# A helical minibinder on a Calothrix nucleotidyltransferase

The starting design is a 63-residue minibinder that lays two helices against a nucleotidyltransferase from Calothrix. Structures and changes in binding are all predictions here, with nothing measured.

Target: MNSVISDNHIKALKQIIPIFHQNNITYRITGGLAGNLYGSQWLLHDIDIEVAQKDMNKIEDLFQEYIAIALMRLVDDEFDLRIMTLEIEHIDVEINQAEEAFVFHNDLAVPLNHDLSIFNLIIFEKLELRVQPLDEIIKDKELIGRKKDLVDLRQLQENF

Starting binder: MPRWRRMSRRLRDGPNSRVSPEERRQMLIAIYESALAAYFRAGGRDPELYAEIRDAYLDALAA

Here is the predicted structure of the unmutated complex.
């Protein structure tokens, strides 16, 4: 298994993913973890999970004891997102809303328009994970201008 | 480093042309309110941590 995904990341996922499935949460794994699941060697810090707007309040209630940052709109130089963050097993878990998500490109807010019904199913540590498709990750990174990441991802894409 | 401290430093100190000073202020307020809520939920027993969050929160309210 990919050694960049630590035991604490696995423990955090095992606390989250079964509960998401039990409660019919619409979600996809994104970010660095999604890249790692496709074979990237990126150093993993946060777990990033994209979820449906309809599920944000339910997630906040279900994981109330772990909330580090309650649901809020966060706008920075790269993104305009609605997020909450959890701390589980000393891992930061960022949960972002798929709807009303924007990336800034050439000073314009461009909607991401992610469709959570489109995912790859990956078995990892006995968990069935819904993962953002690799081609969509590449498109997102092209949009935000992270060229370094693109070389590695395009290589992985050739093997799928 | 606690998530609230990392996020607030990024907003306060980082280059950010996407938001007005008032929008940044409101985001900082939301972050500090989350930090206070988490602090009290955990029992509220660290006076130095409380003072740090409180001072940052009051600074954001006054800005």
């Amino acid at each position: 298994m990919n050694s960049v995904i630590s035991d604490n990341h696995i423990k955090a996922l095992k606390q989250i993913i079964p509960i998401f499935h039990q409660n019919n949460i619409t979600y996809r794994i994104t970010g660095g973890l999604a890249g790692n699941l496709y074979g990237s060697q990126w150093l993993l810090h946060d777990i990033d999970i994209e979820v449906a707007q309809k599920d944000m309040n339910k997630i906040e209630d279900l994981f109330q004891e772990y909330i580090a940052i309650a649901l809020m709109r966060l706008v920075d130089d790269e993104f305009d997102l609605r997020i909450m963050t959890l701390e589980i097993e000393h891992i930061d878990v960022e949960i972002n809303q798929a709807e009303e998500a924007f990336v800034f490109h050439n000073d314009l807010a461009v909607p991401l328009n992610h469709d959570l019904s489109i995912f790859n199913l990956i078995i990892f540590e006995k968990l069935e994970l819904r993962v953002q498709p690799l081609d969509e990750i590449i498109k997102d990174k092209e949009l935000i201008g992270r060229k370094k990441d693109l070389v590695d991802l395009r290589q992985l894409q050739e093997n799928f | 480093m606690p998530r609230w401290r990392r996020m607030s430093r990024r907003l306060r100190d980082g280059p950010n042309s996407r938001v007005s000073p008032e929008e940044r202020r409101q985001m900082l307020i939301a972050i500090y309110e989350s930090a206070l809520a988490a602090y009290f939920r955990a029992g509220g027993r660290d006076p130095e941590l409380y003072a740090e969050i409180r001072d940052a929160y009051l600074d954001a309210l006054a800005a």

The binder's R3 and R6 form salt bridges with target D46 and D92. Its first helix brings M7 and L11 to a hydrophobic patch around target I69 and L74, and the following loop reaches target V75 and F104. The second helix covers target M72 and hydrogen-bonds to the target backbone through S34 and R41.

Each design adds swaps to the incumbent, the best binder so far, and is judged against it.

## Where the helices meet the target

Honestly, the P2V, D13N, A35L mutant looks like an improvement in predicted binding. Leucine reaches target I69, where alanine only grazed target A68, while V2 and N13 make little or no contact. The pose also shifts, bringing binder R10 against target D76 and D77. Added hydrophobic contact may help, but no swap can take sole credit. This becomes the incumbent.

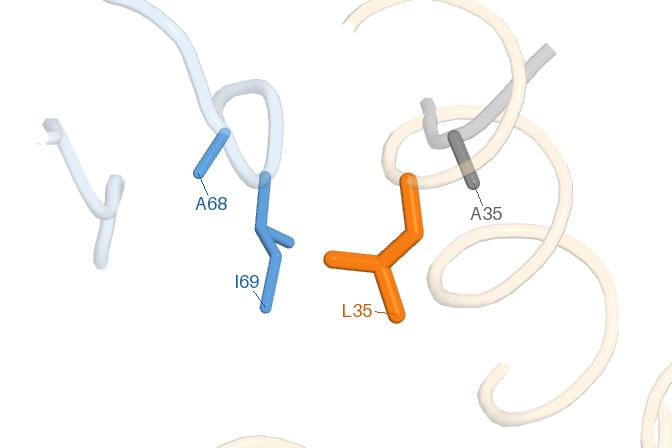
A35L beside target A68 and I69, with the old side chain gray, the new one orange and target residues blue. Dashes in these pictures mark polar contacts in a single prediction; some don't hold up in repeat predictions, and the text doesn't count them.

Note on I31P with R41Y: predicted binding goes down sharply, and no reliable pose emerges. I31 had rested on target I69 and M72, and R41 had hydrogen-bonded to the backbone of target I67. Proline tends to disrupt helices, and tyrosine is a poor mimic of arginine, so either could be responsible.

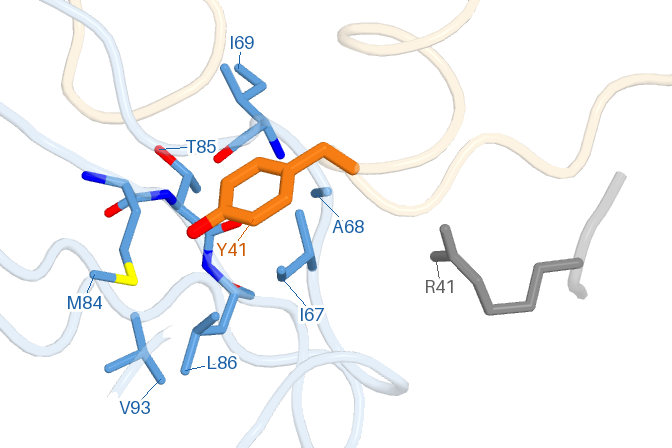
R41Y laid onto the earlier pose, near target I67, A68, I69 and T85.

Swap in R10G and N13P, and the binder ends up far weaker in the prediction, with its placement uncertain. R10 had formed salt bridges with the target's acidic loop, D76, D77 and E78. Glycine gives those up, and both new residues may destabilize the first helix.

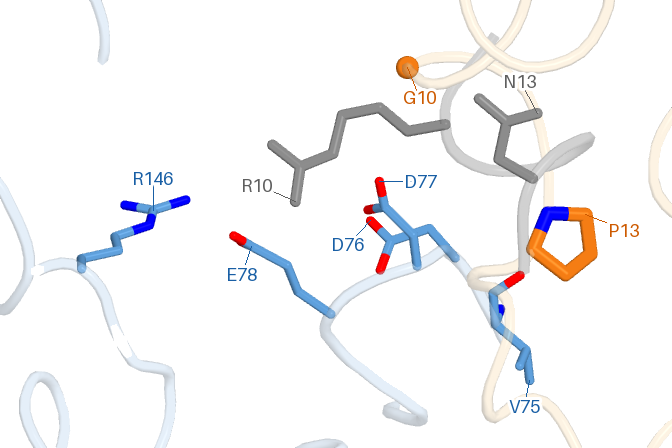
R10G and N13P laid onto the earlier pose, near target D76, D77 and E78.

Predicted affinity following S8V and A42R increases over the incumbent's. Position 8 stays clear of the target. R42, unlike alanine, hydrogen-bonds to the backbone of target Y66 and I67 and forms a salt bridge with target E87. These links may contribute, though the swap is not tested alone. Both swaps carry forward.

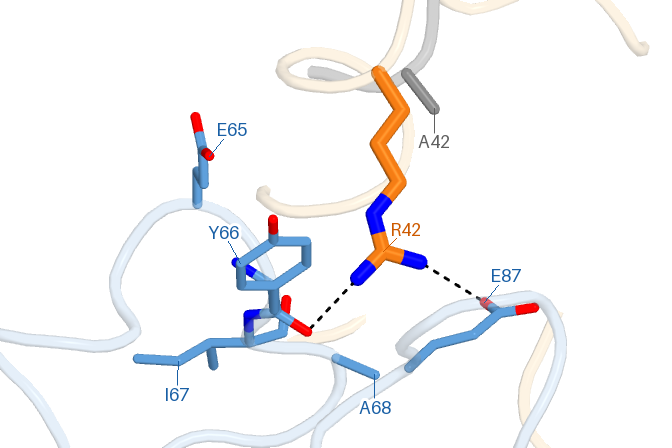
A42R beside target Y66, I67 and E87.

## The hydrophobic patch and its rim

It would seem that R3Q, M27I and L35I leave predicted affinity much lower. Neutral glutamine keeps a backbone hydrogen bond to target D92 but loses the salt bridge to target D46. The isoleucines only brush target M72 and I69, where methionine and leucine sat snugly. Branching close to the backbone probably costs them reach.

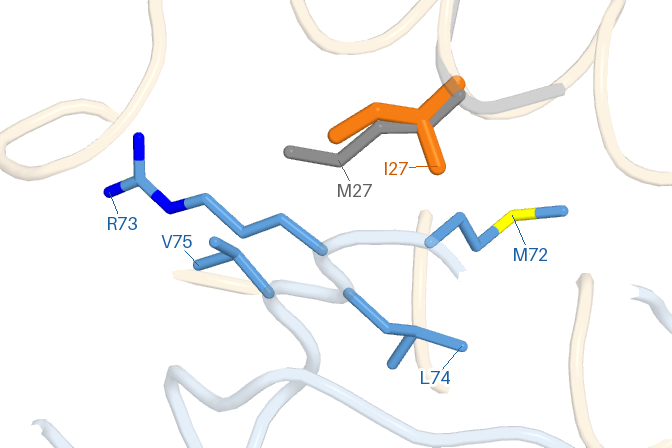
M27I beside target M72, R73, L74 and V75.

Honestly, the M1R, M7K, A30V mutant looks like a wash in the prediction. Lysine keeps methionine's contacts with target I69 and L74 and adds a salt bridge to target E94. Valine still meets target M72, but position 1 loses its backbone hydrogen bond to target E87. Gains and losses may cancel, and the incumbent stays.

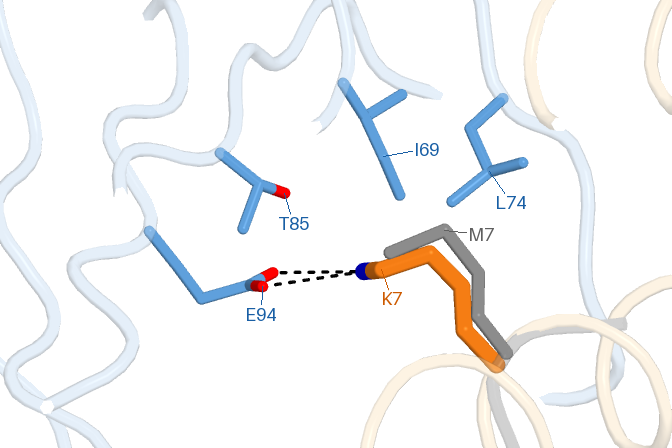
M7K among target I69, L74, T85 and E94.

Note on M7I, F40V and R42D: predicted binding goes up. Isoleucine keeps target I69 but lets go of target L74, and position 40 remains outside the interface. D42 surrenders arginine's hydrogen bonds and salt bridge, so those were evidently dispensable. Binder R41 gains hydrogen bonds to the backbone of target Q64 and E65, which may compensate, though the contacts do not fully explain the gain. This is the new incumbent.

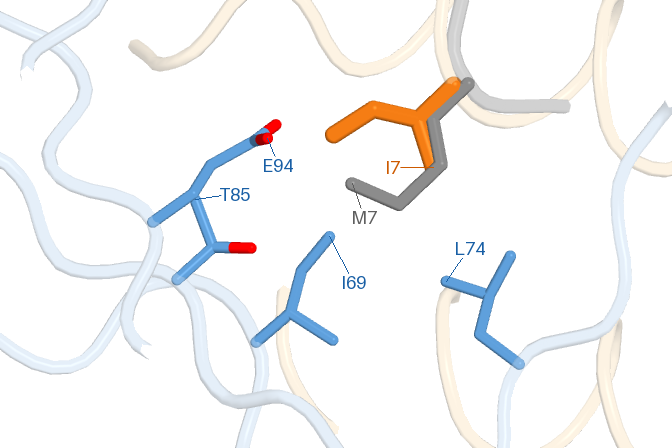
M7I among target I69, L74, T85 and E94.

Swap in R18I and L35Y, and the modelled binder ends up much weaker. Isoleucine still touches target V75 and F104 but loses arginine's contact with target A109 and its salt bridge to target D80. Tyrosine lies against target A68 and I69, yet binder V2 loses most of its contacts, perhaps crowded out by the ring.

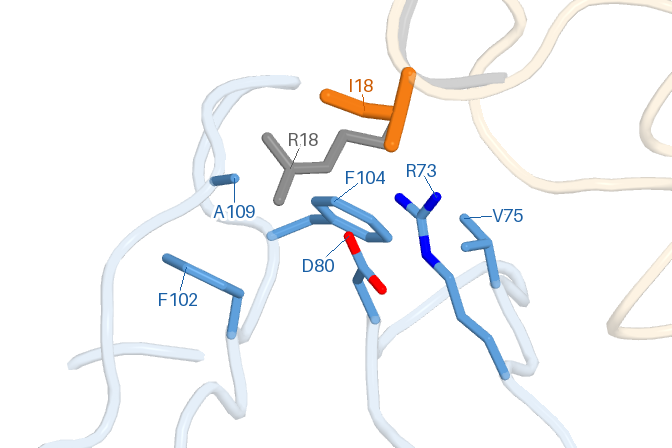
R18I beside target V75, D80, F104 and A109.

Computed affinity following P15L and S34A falls far below the incumbent's, and the pose is no longer dependable. P15 had leaned on target F104, while S34 had hydrogen-bonded to the backbone of target A70. Alanine lacks serine's hydroxyl, and leucine lacks proline's rigidity. Either loss could matter.

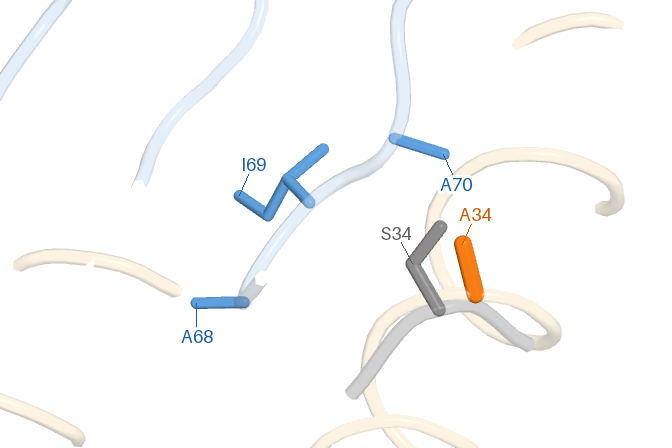
S34A laid onto the earlier pose, beside target A68, I69 and A70.

## The binder's N-terminus and neighboring contacts

It would seem that V2R, P15G and A30I leave predicted affinity lower. In the incumbent, V2 nestles among target A68, T85, E87 and D92, whereas arginine only skims D92. Binder M1 loses its hydrogen bond to target E87. Glycine gives up target F104, while I30 keeps target M72. The losses at either the terminus or the loop could explain the drop.

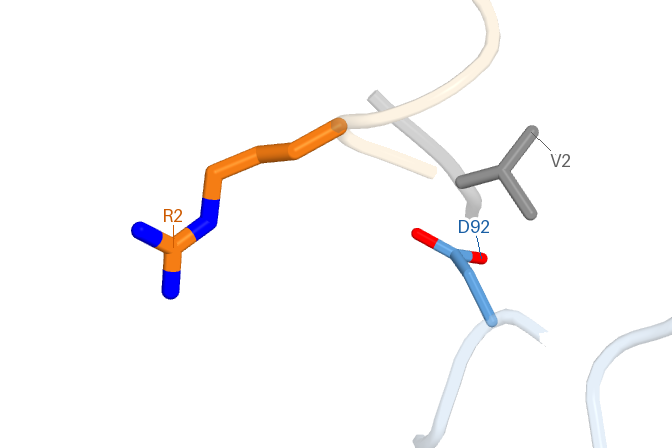
V2R near target D92, with the old binder laid onto the new pose.

Honestly, the V2P, V19Q mutant looks like a big step backward in predicted binding. Restoring the original proline removes position 2's contacts, and binder M1 and R3 lose their backbone hydrogen bonds to the target. Glutamine still touches target V75, though a polar group may suit that greasy surface less well.

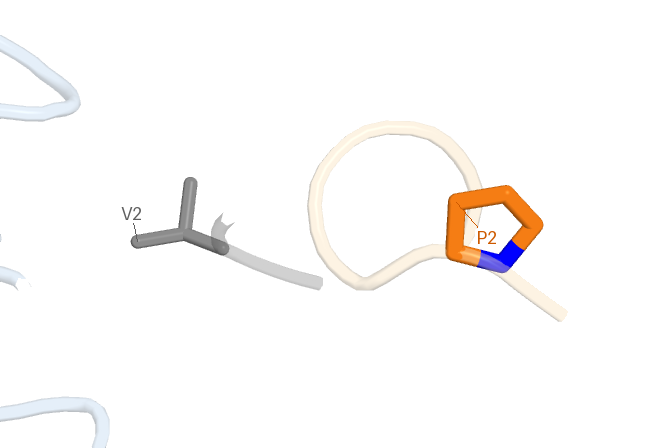
V2P with the old binder laid onto the new pose and no target residue close enough to draw.

Note on R18Y with S34F: predicted binding goes down steeply, leaving no trustworthy pose. Tyrosine cannot replace arginine's salt bridge to target D80. Phenylalanine puts a bulky ring where serine fitted against target I69 and bonded to the backbone of target A70. Both variants lacking S34 lose a dependable pose, although each carries a second swap.

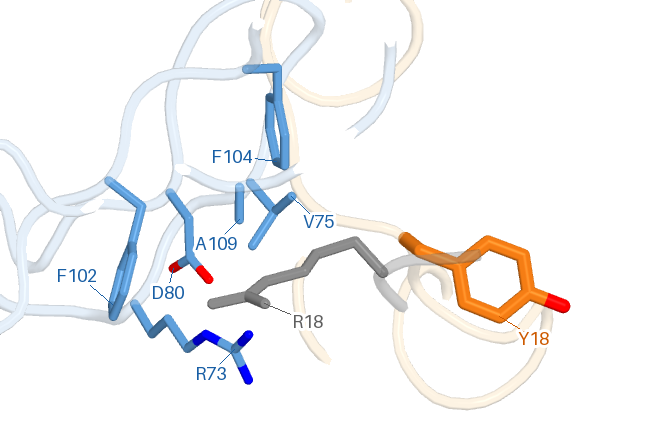
R18Y laid onto the earlier pose, near target V75, D80 and F104.

Swap in V2R, P15I and A38L, and the binder ends up far weaker by prediction. Neither R2 nor I15 holds on to the target, and binder M1 again loses target E87. L38 makes firmer contact with target A68 than alanine did, apparently too little to compensate.

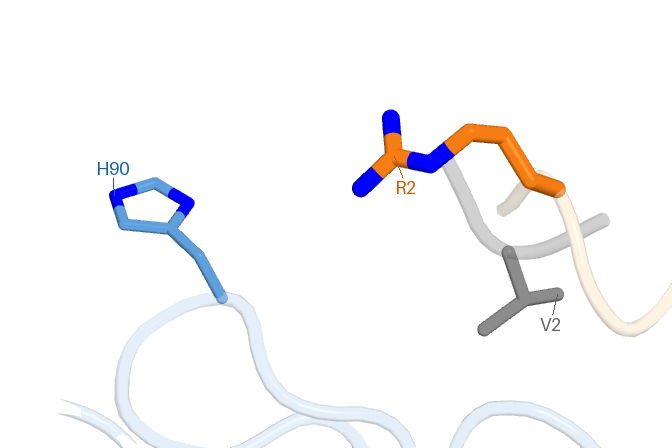
V2R near target H90, with the old binder laid onto the new pose.

Predicted affinity following V2R, R10N and L35V decreases greatly relative to the incumbent, and the pose shifts. This time R2 does form salt bridges, with target E87 and D92. However, asparagine abandons the target's acidic loop, and the shorter V35 loses target I69. New charge pairs at the terminus seem unable to offset those losses.

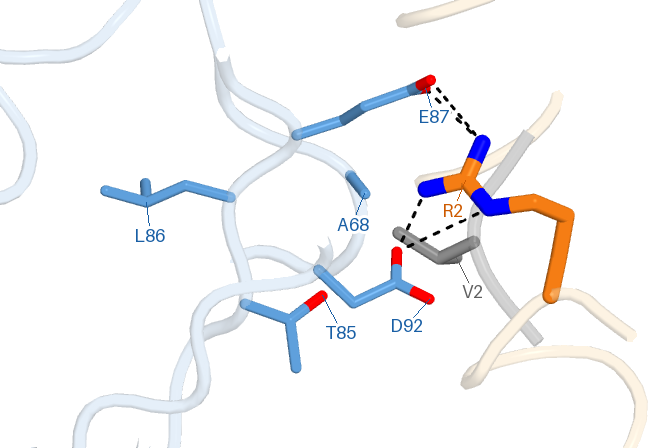
V2R among target A68, T85, E87 and D92.

It would seem that V2Q, R6Y and R41T leave computed affinity far lower. Glutamine only brushes target D92, and tyrosine loses what little contact R6 had with target D46. Threonine is probably too short to reach the backbone of target Q64, E65 and I67, which R41 had held.

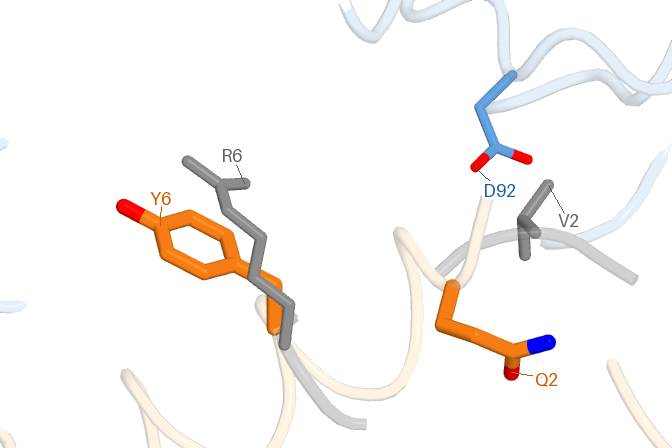
V2Q and R6Y near target D92, with the old binder laid onto the new pose.

Honestly, the R3W, I7F, N13D mutant looks like a large step backward in modelled binding. Tryptophan spreads over target A68, I69, T85 and D92, but arginine's salt bridges vanish and binder V2 loses target A68 and T85. Phenylalanine reaches target L74 as well as I69, while D13 makes no contact and adds negative charge near an acidic loop. Extra aromatic contact seems a poor trade here.

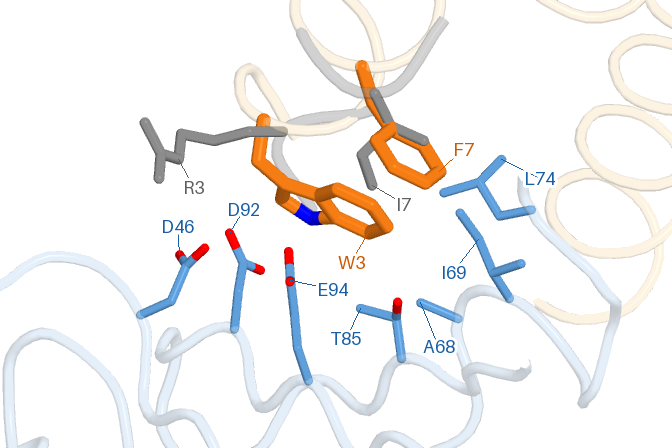
R3W and I7F among target D46, I69, L74, T85 and D92.

## What this target wants

The best design overall is the incumbent made with M7I, F40V and R42D. Relative to the start it carries P2V, M7I, S8V, D13N, A35L, F40V and A42D. It is predicted to bind far better, with a confidently modelled interface.

Final binder: MVRWRRIVRRLRNGPNSRVSPEERRQMLIAIYESLLAAYVRDGGRDPELYAEIRDAYLDALAA

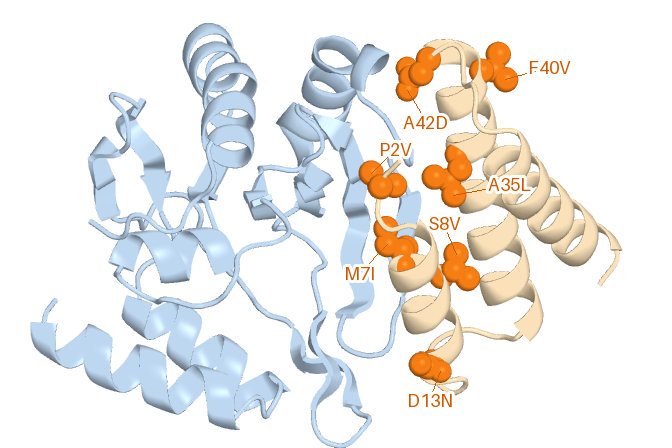
The final complex, with the target pale blue, the binder pale orange and side chains that differ from the start as orange spheres.

Because swaps always came in groups, preferences at single positions are inferences. The predictions favor a hydrophobic center, with binder I7, L11, V19, M27, I31 and L35 covering target I69, M72, L74 and V75. Shape appears to matter, since designs with isoleucine, valine or tyrosine in place of L35 all fare worse. They also favor a compact valine at binder position 2 and proline at 15, against target F104.

Around that center, the predictions favor arginines facing acidic target residues: R3 at D46 and D92, R10 at D76 through E78, and R18 at D80. The binder's small S34 and long R41 supply hydrogen bonds to the target backbone. Position 42 appears more flexible, accepting either charge.

The predictions argue against prolines within the helices, large aromatics at these contact positions, long polar residues at position 2, and giving up an anchoring arginine for new contacts elsewhere.